# A minibinder for the chemotaxis protein CheW, one mutation at a time

The target is the purine-binding chemotaxis protein CheW from Butyrivibrio.

Target sequence: MDKFEIATTDMNSDSSKAVTNKKRDTKYVIFDVNNGKYGIDVNHVNTVINMPTITKIPKTPAHYKGIISLRGEVIPIISLRKKISLEEDVVTADSRVIITEMDDDRKVGLIVDSVKEVVAIPDDDIMEPSQFLKGQRTLIYGVAKKGDNIISFFDVELLA

Starting minibinder: SKRLLVVLIQYADKDVTISATVTNKDTGTQVFSEDIPAEAKLDSVSFVVDVSDDPDNTTYTIDAEYYKDGEKYTAQKDHTVSN

The predicted pose of the binder on its target:
């Protein structure tokens, strides 16, 4: 085998000297659940996989669909649709599992209806969610408008 | 202004699909993952990862692999982005 090599470099995209010294945008994986669009900070996304065979775990809450084994790790799988709306998943060819990673390195897989793209959204464009949290926990820490869409951002640490 | 990690993967085998990932080694976060066709007319592929949001001197691990005739081929490189 003659060659299979990786070369890397880094660069500024602006040839004039950068005047800003602070990041302005966070990148998000954008995905659909039911009729809504959602985002998860890309720093909490390990990978996105096709729908796997899930091993059920008896006597768990309805949003816990079971576990999978991925590269030797046992990863719990939850349904975001059940977590946010109580509706059953509608699994199609577009359905995916987003493997997320918590701050303490635990992984959780999230069933979603489709994965769209990765976008950068300025931090200043993130608005506080509605104030309708009357004894209910919210999984959404912010919202943003992008074009004609409203995107709601999940706090991964609250999903498990 | 953006800070960009530029990755070039050179290959000799034709008509394979290269699975490439980039991981922030300091946080363990995977920041890029794609299956990239290795076109017969080319000897390399490249991609760009926006790393503007990460601290100075963040180290990334770039992993690439493909299969040909049942054999697995891998490459790995660490890159530290300094300000």
């Amino acid at each position: 085998m003659d060659k299979f090599e990786i070369a890397t470099t880094d660069m500024n995209s602006d040839s004039s000297k950068a005047v800003t010294n602070k990041k302005r945008d966070t990148k998000y994986v954008i995905f659909d659940v039911n009729n809504g669009k959602y985002g998860i900070d890309v720093n909490h996304v390990n990978t996105v996989i096709n729908m796997p065979t899930i091993t059920k775990i008896p006597k768990t809450p309805a949003h816990y669909k079971g576990i999978i084994s991925l590269r030797g790790e046992v990863i719990p799988i939850i349904s975001l649709r059940k977590k946010i709306s109580l509706e059953e998943d509608v699994v199609t060819a577009d359905s995916r599992v987003i493997i997320t990673e918590m701050d303490d390195d635990r992984k959780v897989g999230l069933i979603v209806d489709s994965v769209k793209e990765v976008v950068a959204i300025p931090d200043d464009d993130i608005m506080e969610p509605s104030q309708f949290l009357k004894g209910q926990r919210t999984l959404i820490y912010g919202v943003a408008k992008k074009g004609d869409n409203i995107i709601s951002f999940f706090d991964v640490e609250l999903l498990a | 202004s953006k800070r960009l990690l530029v990755v070039l993967i050179q290959y000799a085998d034709k008509d394979v699909t290269i699975s490439a990932t980039v991981t922030n080694k300091d946080t363990g976060t995977q920041v890029f993952s794609e299956d990239i066709p290795a076109e017969a007319k080319l000897d390399s592929v490249s991609f760009v990862v926006d790393v503007s949001d990460d601290p100075d001197n963040t180290t990334y691990t770039i992993d690439a692999e493909y299969y040909k005739d049942g054999e697995k081929y891998t490459a790995q490189k660490d890159h530290t982005v300094s300000n």

The structures and binding effects below are computed, not measured; however plausible, they remain predictions.

## Trial 1: K2->Y and A75->L

The starting design is the first template. Binder K2 sits in the loop leading into strand 1, where its backbone pairs with the backbone of target S13, and its side chain has no notable contact. Binder A75, on strand 6, makes a small nonpolar contact with target F4 and I6. The mutations put a tyrosine at 2 and a leucine at 75.

Together they are computed to be strongly favorable, and the double mutant becomes the template. Y2 keeps the backbone pairing and now lies against target N12, S13, M127, K145 and I150. L75 covers F4 and I6 and reaches E5. The binder also shifts, bringing its L4 to target I150, V6 to P129 and L8 to L133. A likely reason is that both new side chains offer more nonpolar surface, though the trial cannot divide the gain between them.

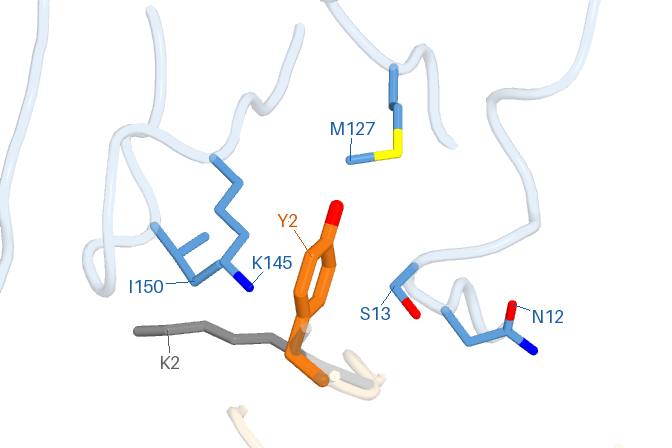
Close-up of K2->Y with target residues N12, S13, M127, K145 and I150; the old side chain is gray, the new one orange and the target's residues blue. Here and below, any dashes link polar atoms that lie close in one sampled model; the discussion ignores those that don't recur across predictions.

## Trial 2: D43->W and T80->K

Binder D43 lies in the loop before strand 4. It forms a salt bridge with target R137, rests against it, and pairs with it backbone to backbone. Binder T80, on strand 6, is only loosely near target D10. The mutations replace the acid with a large aromatic and the threonine with a lysine.

The pair is computed to be strongly unfavorable, so the template stays as it was. W43 still rests against R137, but the salt bridge and the backbone pairing are gone. K80 gets no closer to D10 than threonine did. Nearby, binder E39 loses its packing on target K83, and K41 loses a backbone hydrogen bond to R137. The likeliest reason is the loss of a negative charge facing an arginine, although T80->K came along with it.

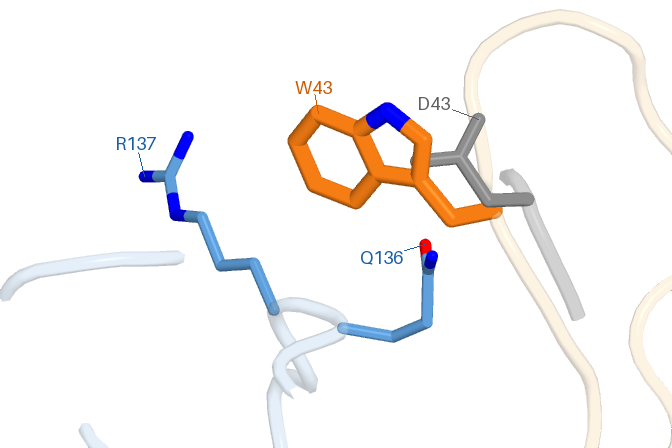
Close-up of D43->W with target residues Q136 and R137.

## Trial 3: I62->S

Binder I62 is on strand 5, with its side chain against target I6 and T8. This single mutation swaps a branched nonpolar side chain for a small polar one.

It is computed to be strongly unfavorable, and the template is kept. The model no longer places the binder on the target with confidence, so there are no new contacts to read. Serine is probably too small and too polar to replace the nonpolar contact with I6. Because nothing else changed, the effect belongs to this position.

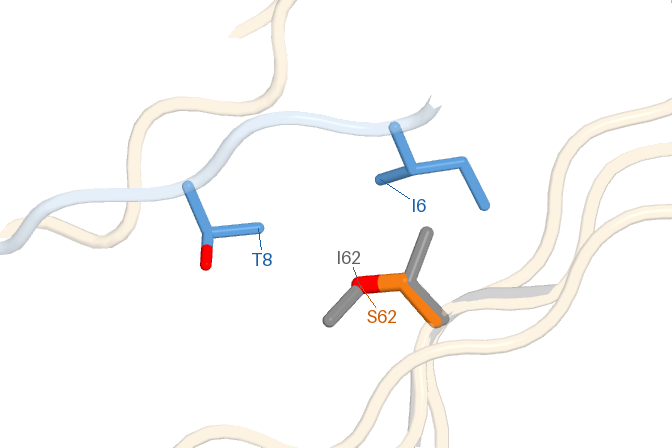
Close-up of I62->S with target residues I6 and T8.

## Trial 4: L8->V, E39->D and V45->T

Three binder positions change at once. L8, in the middle of strand 1, pairs through its backbone with target A7 and packs against L133 and Q136. E39, in a loop, forms a salt bridge with target K83. V45, on strand 4, has only a loose contact with target T138.

The combination is computed to be strongly unfavorable, leaving the template unchanged. No reliable bound arrangement comes out of the model, so the fate of each contact is unknown. Valine and aspartate are each shorter than the residue they replace, which could weaken the reach toward L133 and K83. Which of the three mutations matters most cannot be told.

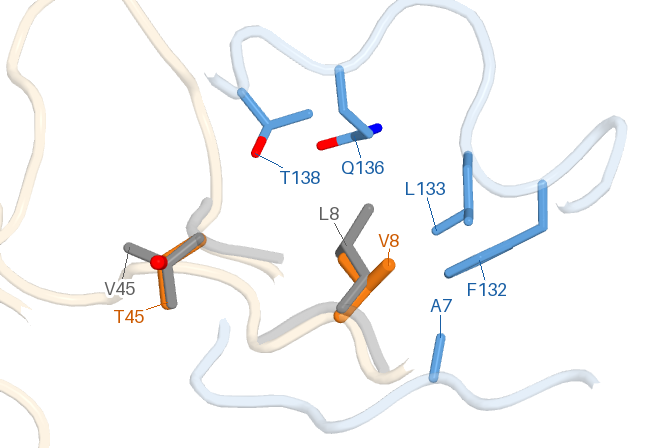
Close-up of L8->V and V45->T with target residues A7, F132, L133, Q136 and T138.

## Trial 5: L4->V

Binder L4 is near the start of strand 1. Its backbone pairs with target M11, and its side chain packs on target I150. The mutation trims the side chain but keeps it nonpolar.

On its own it is computed to be neutral, neither favorable nor unfavorable, so the template does not change. V4 keeps the backbone pairing and the contact with I150, and also touches the side of M11. Elsewhere the exchanges are mixed: binder V6 gains target F132, while Y2 loses N12 and Q10 loses a hydrogen bond to Q136. The result fits the idea that this spot asks for a nonpolar side chain and tolerates either size.

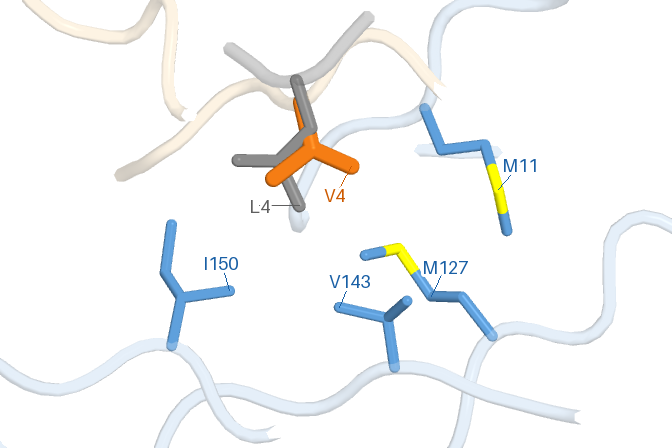
Close-up of L4->V with target residues M11, M127, V143 and I150.

## Trial 6: L4->V, E34->K and S46->N

The same L4->V returns with two companions. Binder E34, on strand 3, sits close to target E87, an unfavorable meeting of like charges. Binder S46, on strand 4, hydrogen-bonds to target T138 through both its backbone and its side chain.

This trio is computed to be favorable, by a plain margin rather than a large one, and it becomes the template. K34 turns the repulsion into a salt bridge with E87 and also rests on target S85. N46 keeps both bonds to T138, packs on T138 and I140, and adds a side-chain hydrogen bond to the backbone of I140. Since L4->V alone was neutral, the gain probably comes from the other two mutations or from the combination, but no trial separates them.

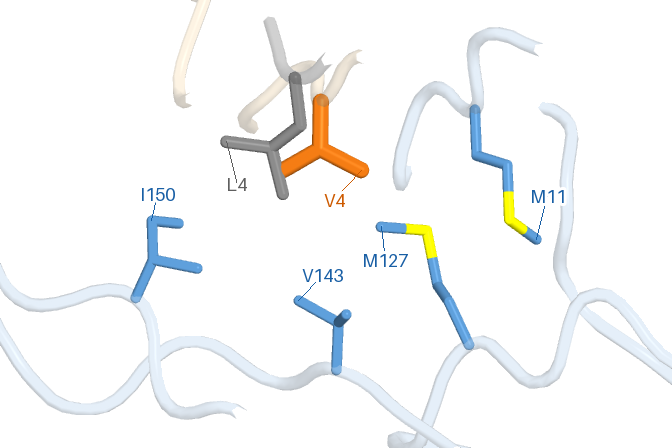
Close-up of L4->V with target residues M11, M127, V143 and I150.

## Trial 7: L5->M and L75->M

Binder L5, on strand 1, is only loosely near target T8, T9 and D10. Binder L75, on strand 6, packs on target F4, E5 and I6. Both leucines become methionine, which is also nonpolar but unbranched and more flexible.

The pair is computed to be strongly unfavorable, and the template stands. The model loses its confident placement of the binder. The contacts do not explain so large an effect from such similar side chains, and the trial does not show which position is responsible.

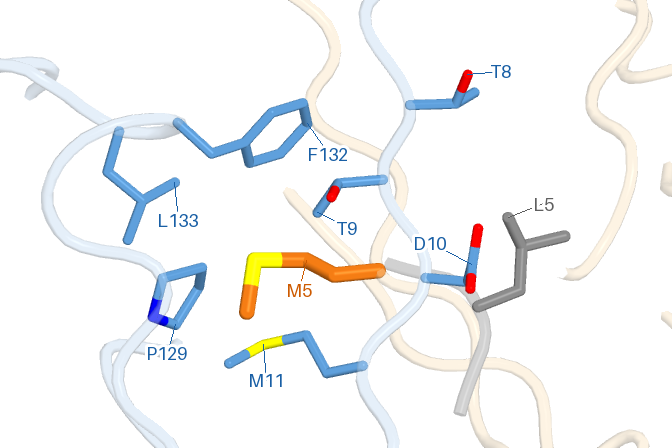
Close-up of L5->M with target residues T8, T9, D10, M11, P129, F132 and L133.

## Trial 8: Q10->I

Binder Q10 is at the end of strand 1. Its backbone pairs with target E5, while its side chain hydrogen-bonds to target Q136 and packs against it. Isoleucine is nonpolar and branched.

This single mutation is computed to be strongly unfavorable; the template is retained. No dependable pose is found for the variant. One likely reason is that isoleucine's side chain cannot hydrogen-bond, so the polar link to Q136 has no replacement.

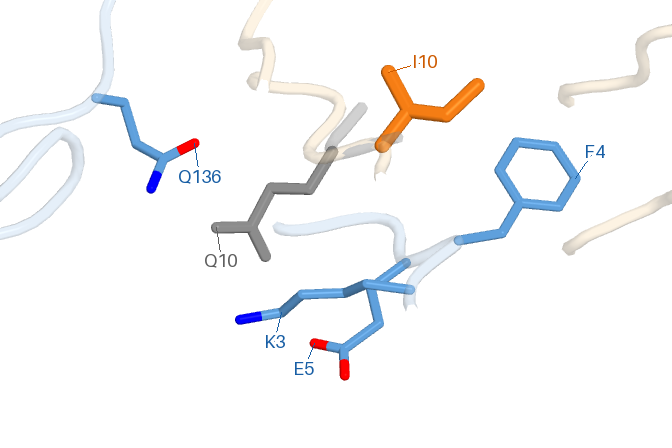
Close-up of Q10->I with target residues K3, F4, E5 and Q136.

## Trial 9: S44->D

Binder S44 opens strand 4. Both its backbone and its small hydroxyl side chain hydrogen-bond to target T138. Aspartate is larger and carries a negative charge.

The mutation is computed to be strongly unfavorable, and the template remains. The bound arrangement becomes uncertain, so the new side chain's contacts cannot be described. A plausible reason is that a charge is costly where a small, neutral side chain had been satisfied by T138.

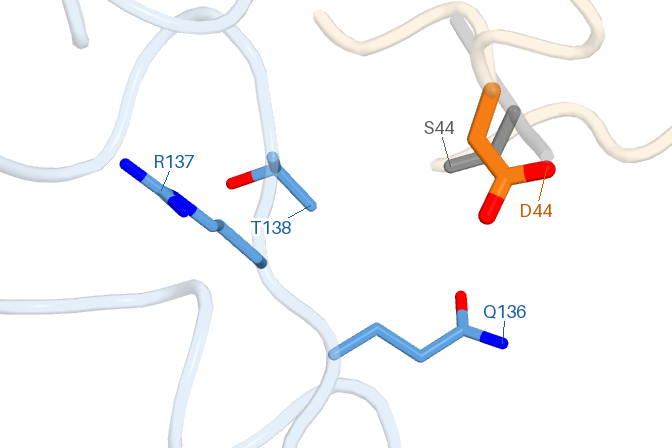
Close-up of S44->D with target residues Q136, R137 and T138.

## Trial 10: V7->H and E39->D

Binder V7, on strand 1, packs against target T8. Binder E39 again supplies the salt bridge to target K83. The mutations introduce a polar aromatic ring at 7 and a shorter acid at 39.

Together they are computed to be strongly unfavorable, and the template carries on unchanged. The model gives no trustworthy placement. Histidine is bulkier and more polar than valine, which may suit this contact poorly, but E39->D could contribute too. It has now appeared in two unfavorable groups and never by itself.

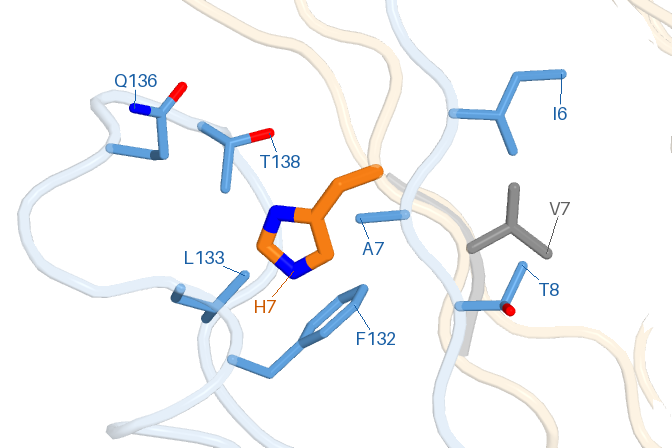
Close-up of V7->H with target residues I6, A7, T8, F132, L133, Q136 and T138.

## Trial 11: I9->H and P37->L

Binder I9, on strand 1, packs on the aromatic ring of target F4. Binder P37, on strand 3, rests against target K83 and L86. Here the isoleucine becomes histidine and the proline becomes leucine.

The result is computed to be strongly unfavorable, so the template is not replaced. Again the variant has no well-defined position on the target. The more polar histidine is probably a poorer partner for F4 than isoleucine, though the change at P37 keeps this from being a clean test.

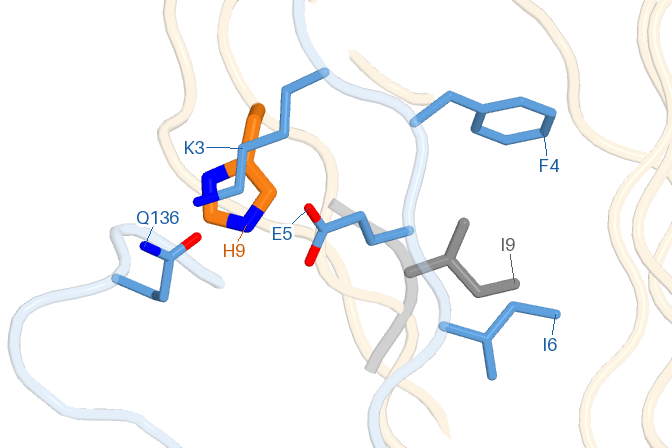
Close-up of I9->H with target residues K3, F4, E5, I6 and Q136.

## Trial 12: V4->L, Q10->R and N46->E

Binder V4 pairs with target M11 and packs on M11 and I150; this mutation restores the original leucine. Q10 holds its backbone pairing with target E5 and its side-chain bond to Q136. N46 has its hydrogen bonds to target T138 and to the backbone of I140.

The trio is computed to be strongly unfavorable, and the template is kept. The modelled pose is lost. Leucine and valine were level at position 4 earlier, so suspicion falls on the other two, where charged side chains replace neutral ones that were hydrogen-bonded. The trial does not separate them.

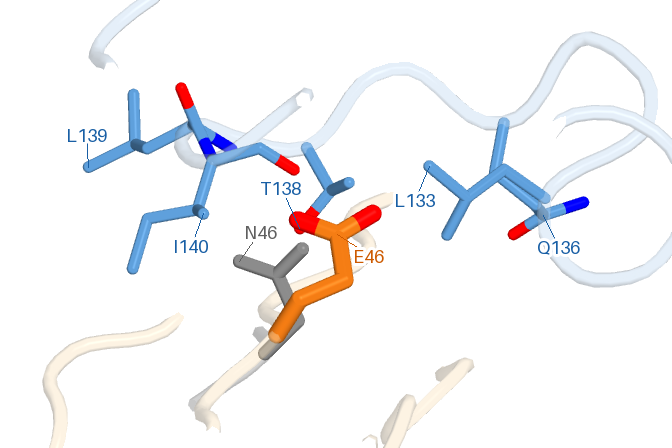
Close-up of N46->E with target residues L133, Q136, T138, L139 and I140.

## Trial 13: L8->I, F47->A and L75->D

Binder L8 pairs with target A7 and packs on F132, L133 and Q136. Binder F47, on strand 4, has a loose contact with target I140. Binder L75 covers target F4, E5 and I6. The mutations reshape the first, strip away the second's ring and put a charge at the third.

The combination is computed to be strongly unfavorable; the template holds. This time the contacts can be read. I8 keeps its backbone pairing but packs only on L133, and A47 has no steady contact. D75 still touches F4 and I6 and gains a side-chain hydrogen bond to the backbone of I6. That bond evidently does not make up for the rest, perhaps because a charge sits poorly among nonpolar neighbors.

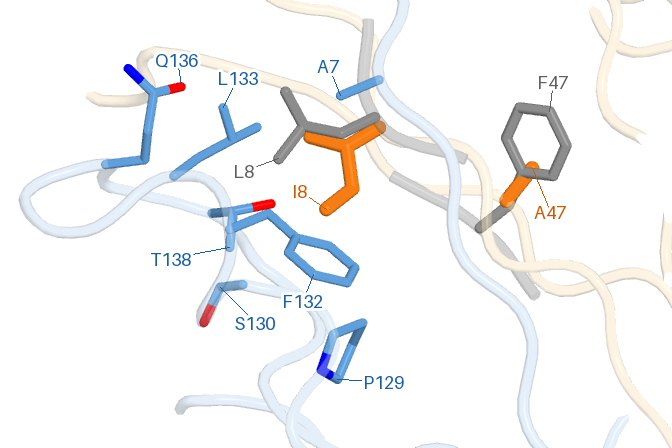
Close-up of L8->I and F47->A with target residues A7, P129, S130, F132, L133, Q136 and T138.

## Trial 14: Q10->N and Q76->N

Binder Q10 is tested once more, with its links to target E5 and Q136 in place. Binder Q76, on strand 6, is barely in reach of target I6. Both glutamines become asparagine, which has the same amide group on a shorter chain.

The pair is computed to be strongly unfavorable, and the template stays. The binder is no longer placed with confidence. At position 10 the shorter side chain may fail to reach Q136, an inference that Q76->N leaves unproven.

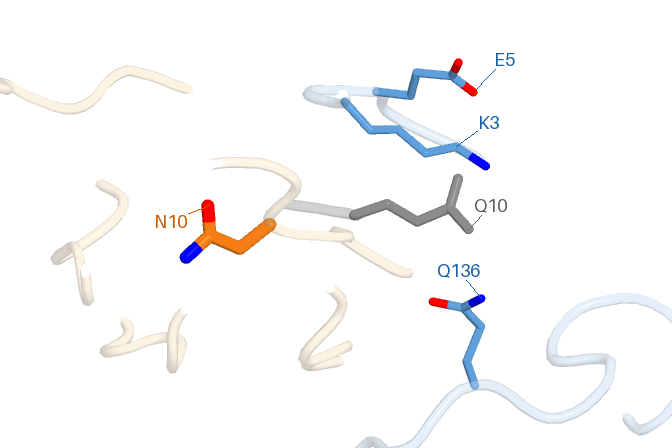
Close-up of Q10->N with target residues K3, E5 and Q136.

## Trial 15: I9->M and L42->W

Binder I9 packs on target F4. Binder L42, in the loop before strand 4, nestles against target R137, L139 and L158. The mutations bring a flexible methionine to 9 and a much larger tryptophan to 42.

Their joint effect is computed to be strongly unfavorable, and the template survives. No firm pose emerges. Tryptophan may simply be too bulky for the space leucine fills, but the contribution of I9->M is unknown.

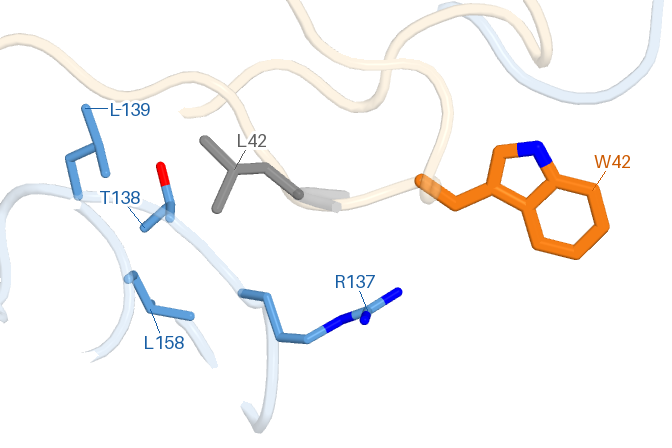
Close-up of L42->W with target residues R137, T138, L139 and L158.

## Trial 16: I36->M

Binder I36, on strand 3, lies at the edge of the interface, with only a loose contact to target I84. Methionine is a longer, more flexible nonpolar side chain.

This single mutation is computed to be favorable, again by a plain margin, and it becomes the template. M36 is loosely near both I84 and L86. Binder V6 gains target M11 and K77 gains T8, while V4 loses I150 and N46 loses its backbone hydrogen bond to T138. The longer side chain's reach toward a second nonpolar residue may help, but contacts this light explain the gain only in part.

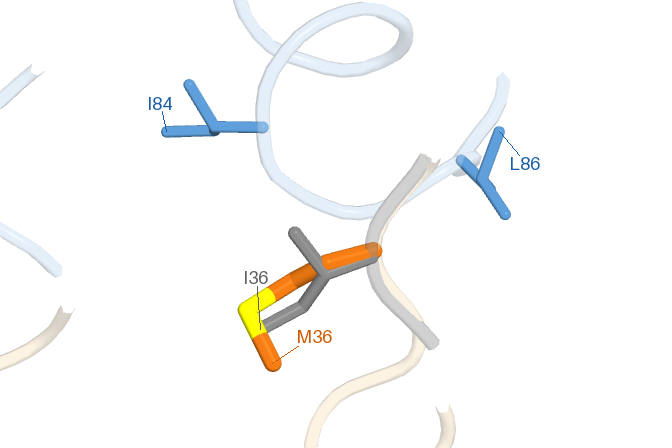
Close-up of I36->M with target residues I84 and L86.

## Trial 17: Q10->E and L42->V

In the current template, binder Q10 pairs with target E5 through its backbone, and its side-chain bond to Q136 is no longer seen. L42 still packs on target R137, L139 and L158. The mutations give position 10 a negative charge and shorten position 42.

The pair is computed to be strongly unfavorable, and the template is left alone. E10 keeps the backbone pairing, packs on target K3 and forms a salt bridge with K134, yet it also sits close to the like charge of E5. V42 retains only a loose contact with L158. The repulsion and the lost nonpolar contact probably outweigh the new salt bridge, in shares that cannot be assigned.

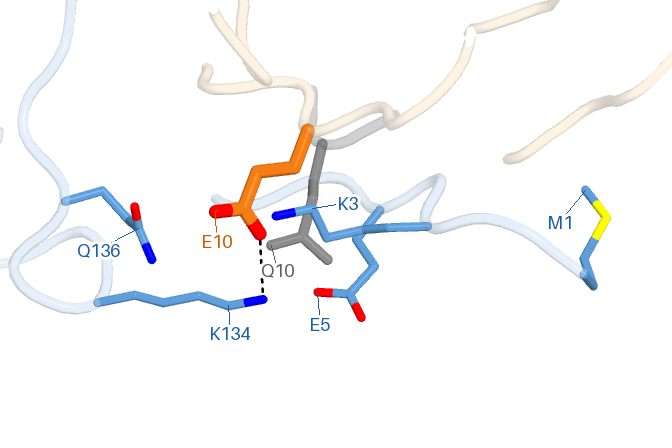
Close-up of Q10->E with target residues M1, K3, E5, K134 and Q136.

## Trial 18: L5->M and V81->F

Binder L5 is again loosely near target T8, T9 and D10. Binder V81, on strand 6, packs on target D10. The mutations place methionine at 5 and a large aromatic at 81.

Together they are computed to be strongly unfavorable, so the template is unchanged. M5 is left near T9 alone, while F81 still packs on D10. Farther away, binder Y2 loses its contact with target A144 and its side-chain hydrogen bond to the backbone of K145, and V6 loses F132. Binder V4 does gain M11 and I150. These shifts are too modest to account fully for the size of the effect.

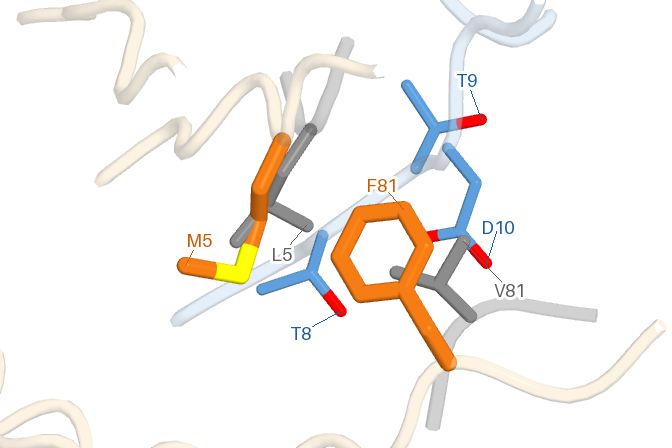
Close-up of V81->F and L5->M with target residues T8, T9 and D10.

## The best design

Best design: SYRVLVVLIQYADKDVTISATVTNKDTGTQVFSKDMPAEAKLDSVNFVVDVSDDPDNTTYTIDAEYYKDGEKYTLQKDHTVSN

The overall best is the template set by I36->M. It differs from the start by K2->Y, L4->V, E34->K, I36->M, S46->N and A75->L, and is computed to be strongly favorable relative to it, with a confidently modelled interface.

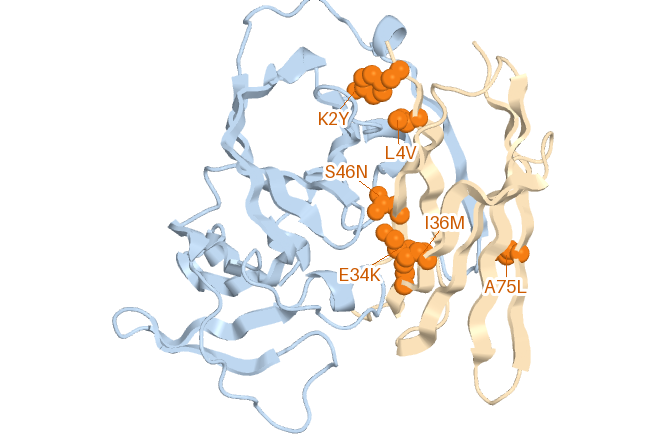
The whole final complex, with the target in pale blue, the binder in pale orange and the side chains that differ from the start as orange spheres.

## What this target wants from a binder

The predictions favor a binder whose strand 1 runs along the target's N-terminal segment, pairing backbone to backbone with E5, A7, T9 and M11. The loop before it extends the pairing to S13. There a tyrosine at position 2 appears useful, covering M127, K145 and I150, although it arrived together with A75->L.

Along strand 1, the side chains should mostly be nonpolar. Position 4 accepts leucine or valine. Leucine at 8, valine at 7 and isoleucine at 9 are the safer choices, since their tested replacements all fell in unfavorable groups. Position 10 favors glutamine: isoleucine alone was strongly unfavorable, and asparagine, arginine and glutamate each fared badly in company.

Target F4 and I6 ask for nonpolar cover from strands 5 and 6. Isoleucine at 62 has the clearest support, because serine there failed by itself. Leucine at 75 is favored, with methionine and aspartate both found in unfavorable groups.

Around target R137 and T138, the predictions favor D43 for its charge, L42 for its nonpolar fit, and small, neutral S44, where aspartate alone was strongly unfavorable. Asparagine at 46 suits T138 and I140. Near target K83, glutamate at 39 is the prudent choice, though aspartate was never tried alone. Lysine at 34 removes a clash of like charges with target E87; its salt bridge is not seen in the final model, so that benefit is less certain. Methionine at 36 is favored on its own evidence.

What to avoid, then, is a charge where a neutral side chain already fits, a polar residue facing F4 or I6, and the loss of the acid opposite R137. Even gentle swaps can be costly: L5->M was unfavorable in both pairs that contained it, for reasons the contacts leave unclear.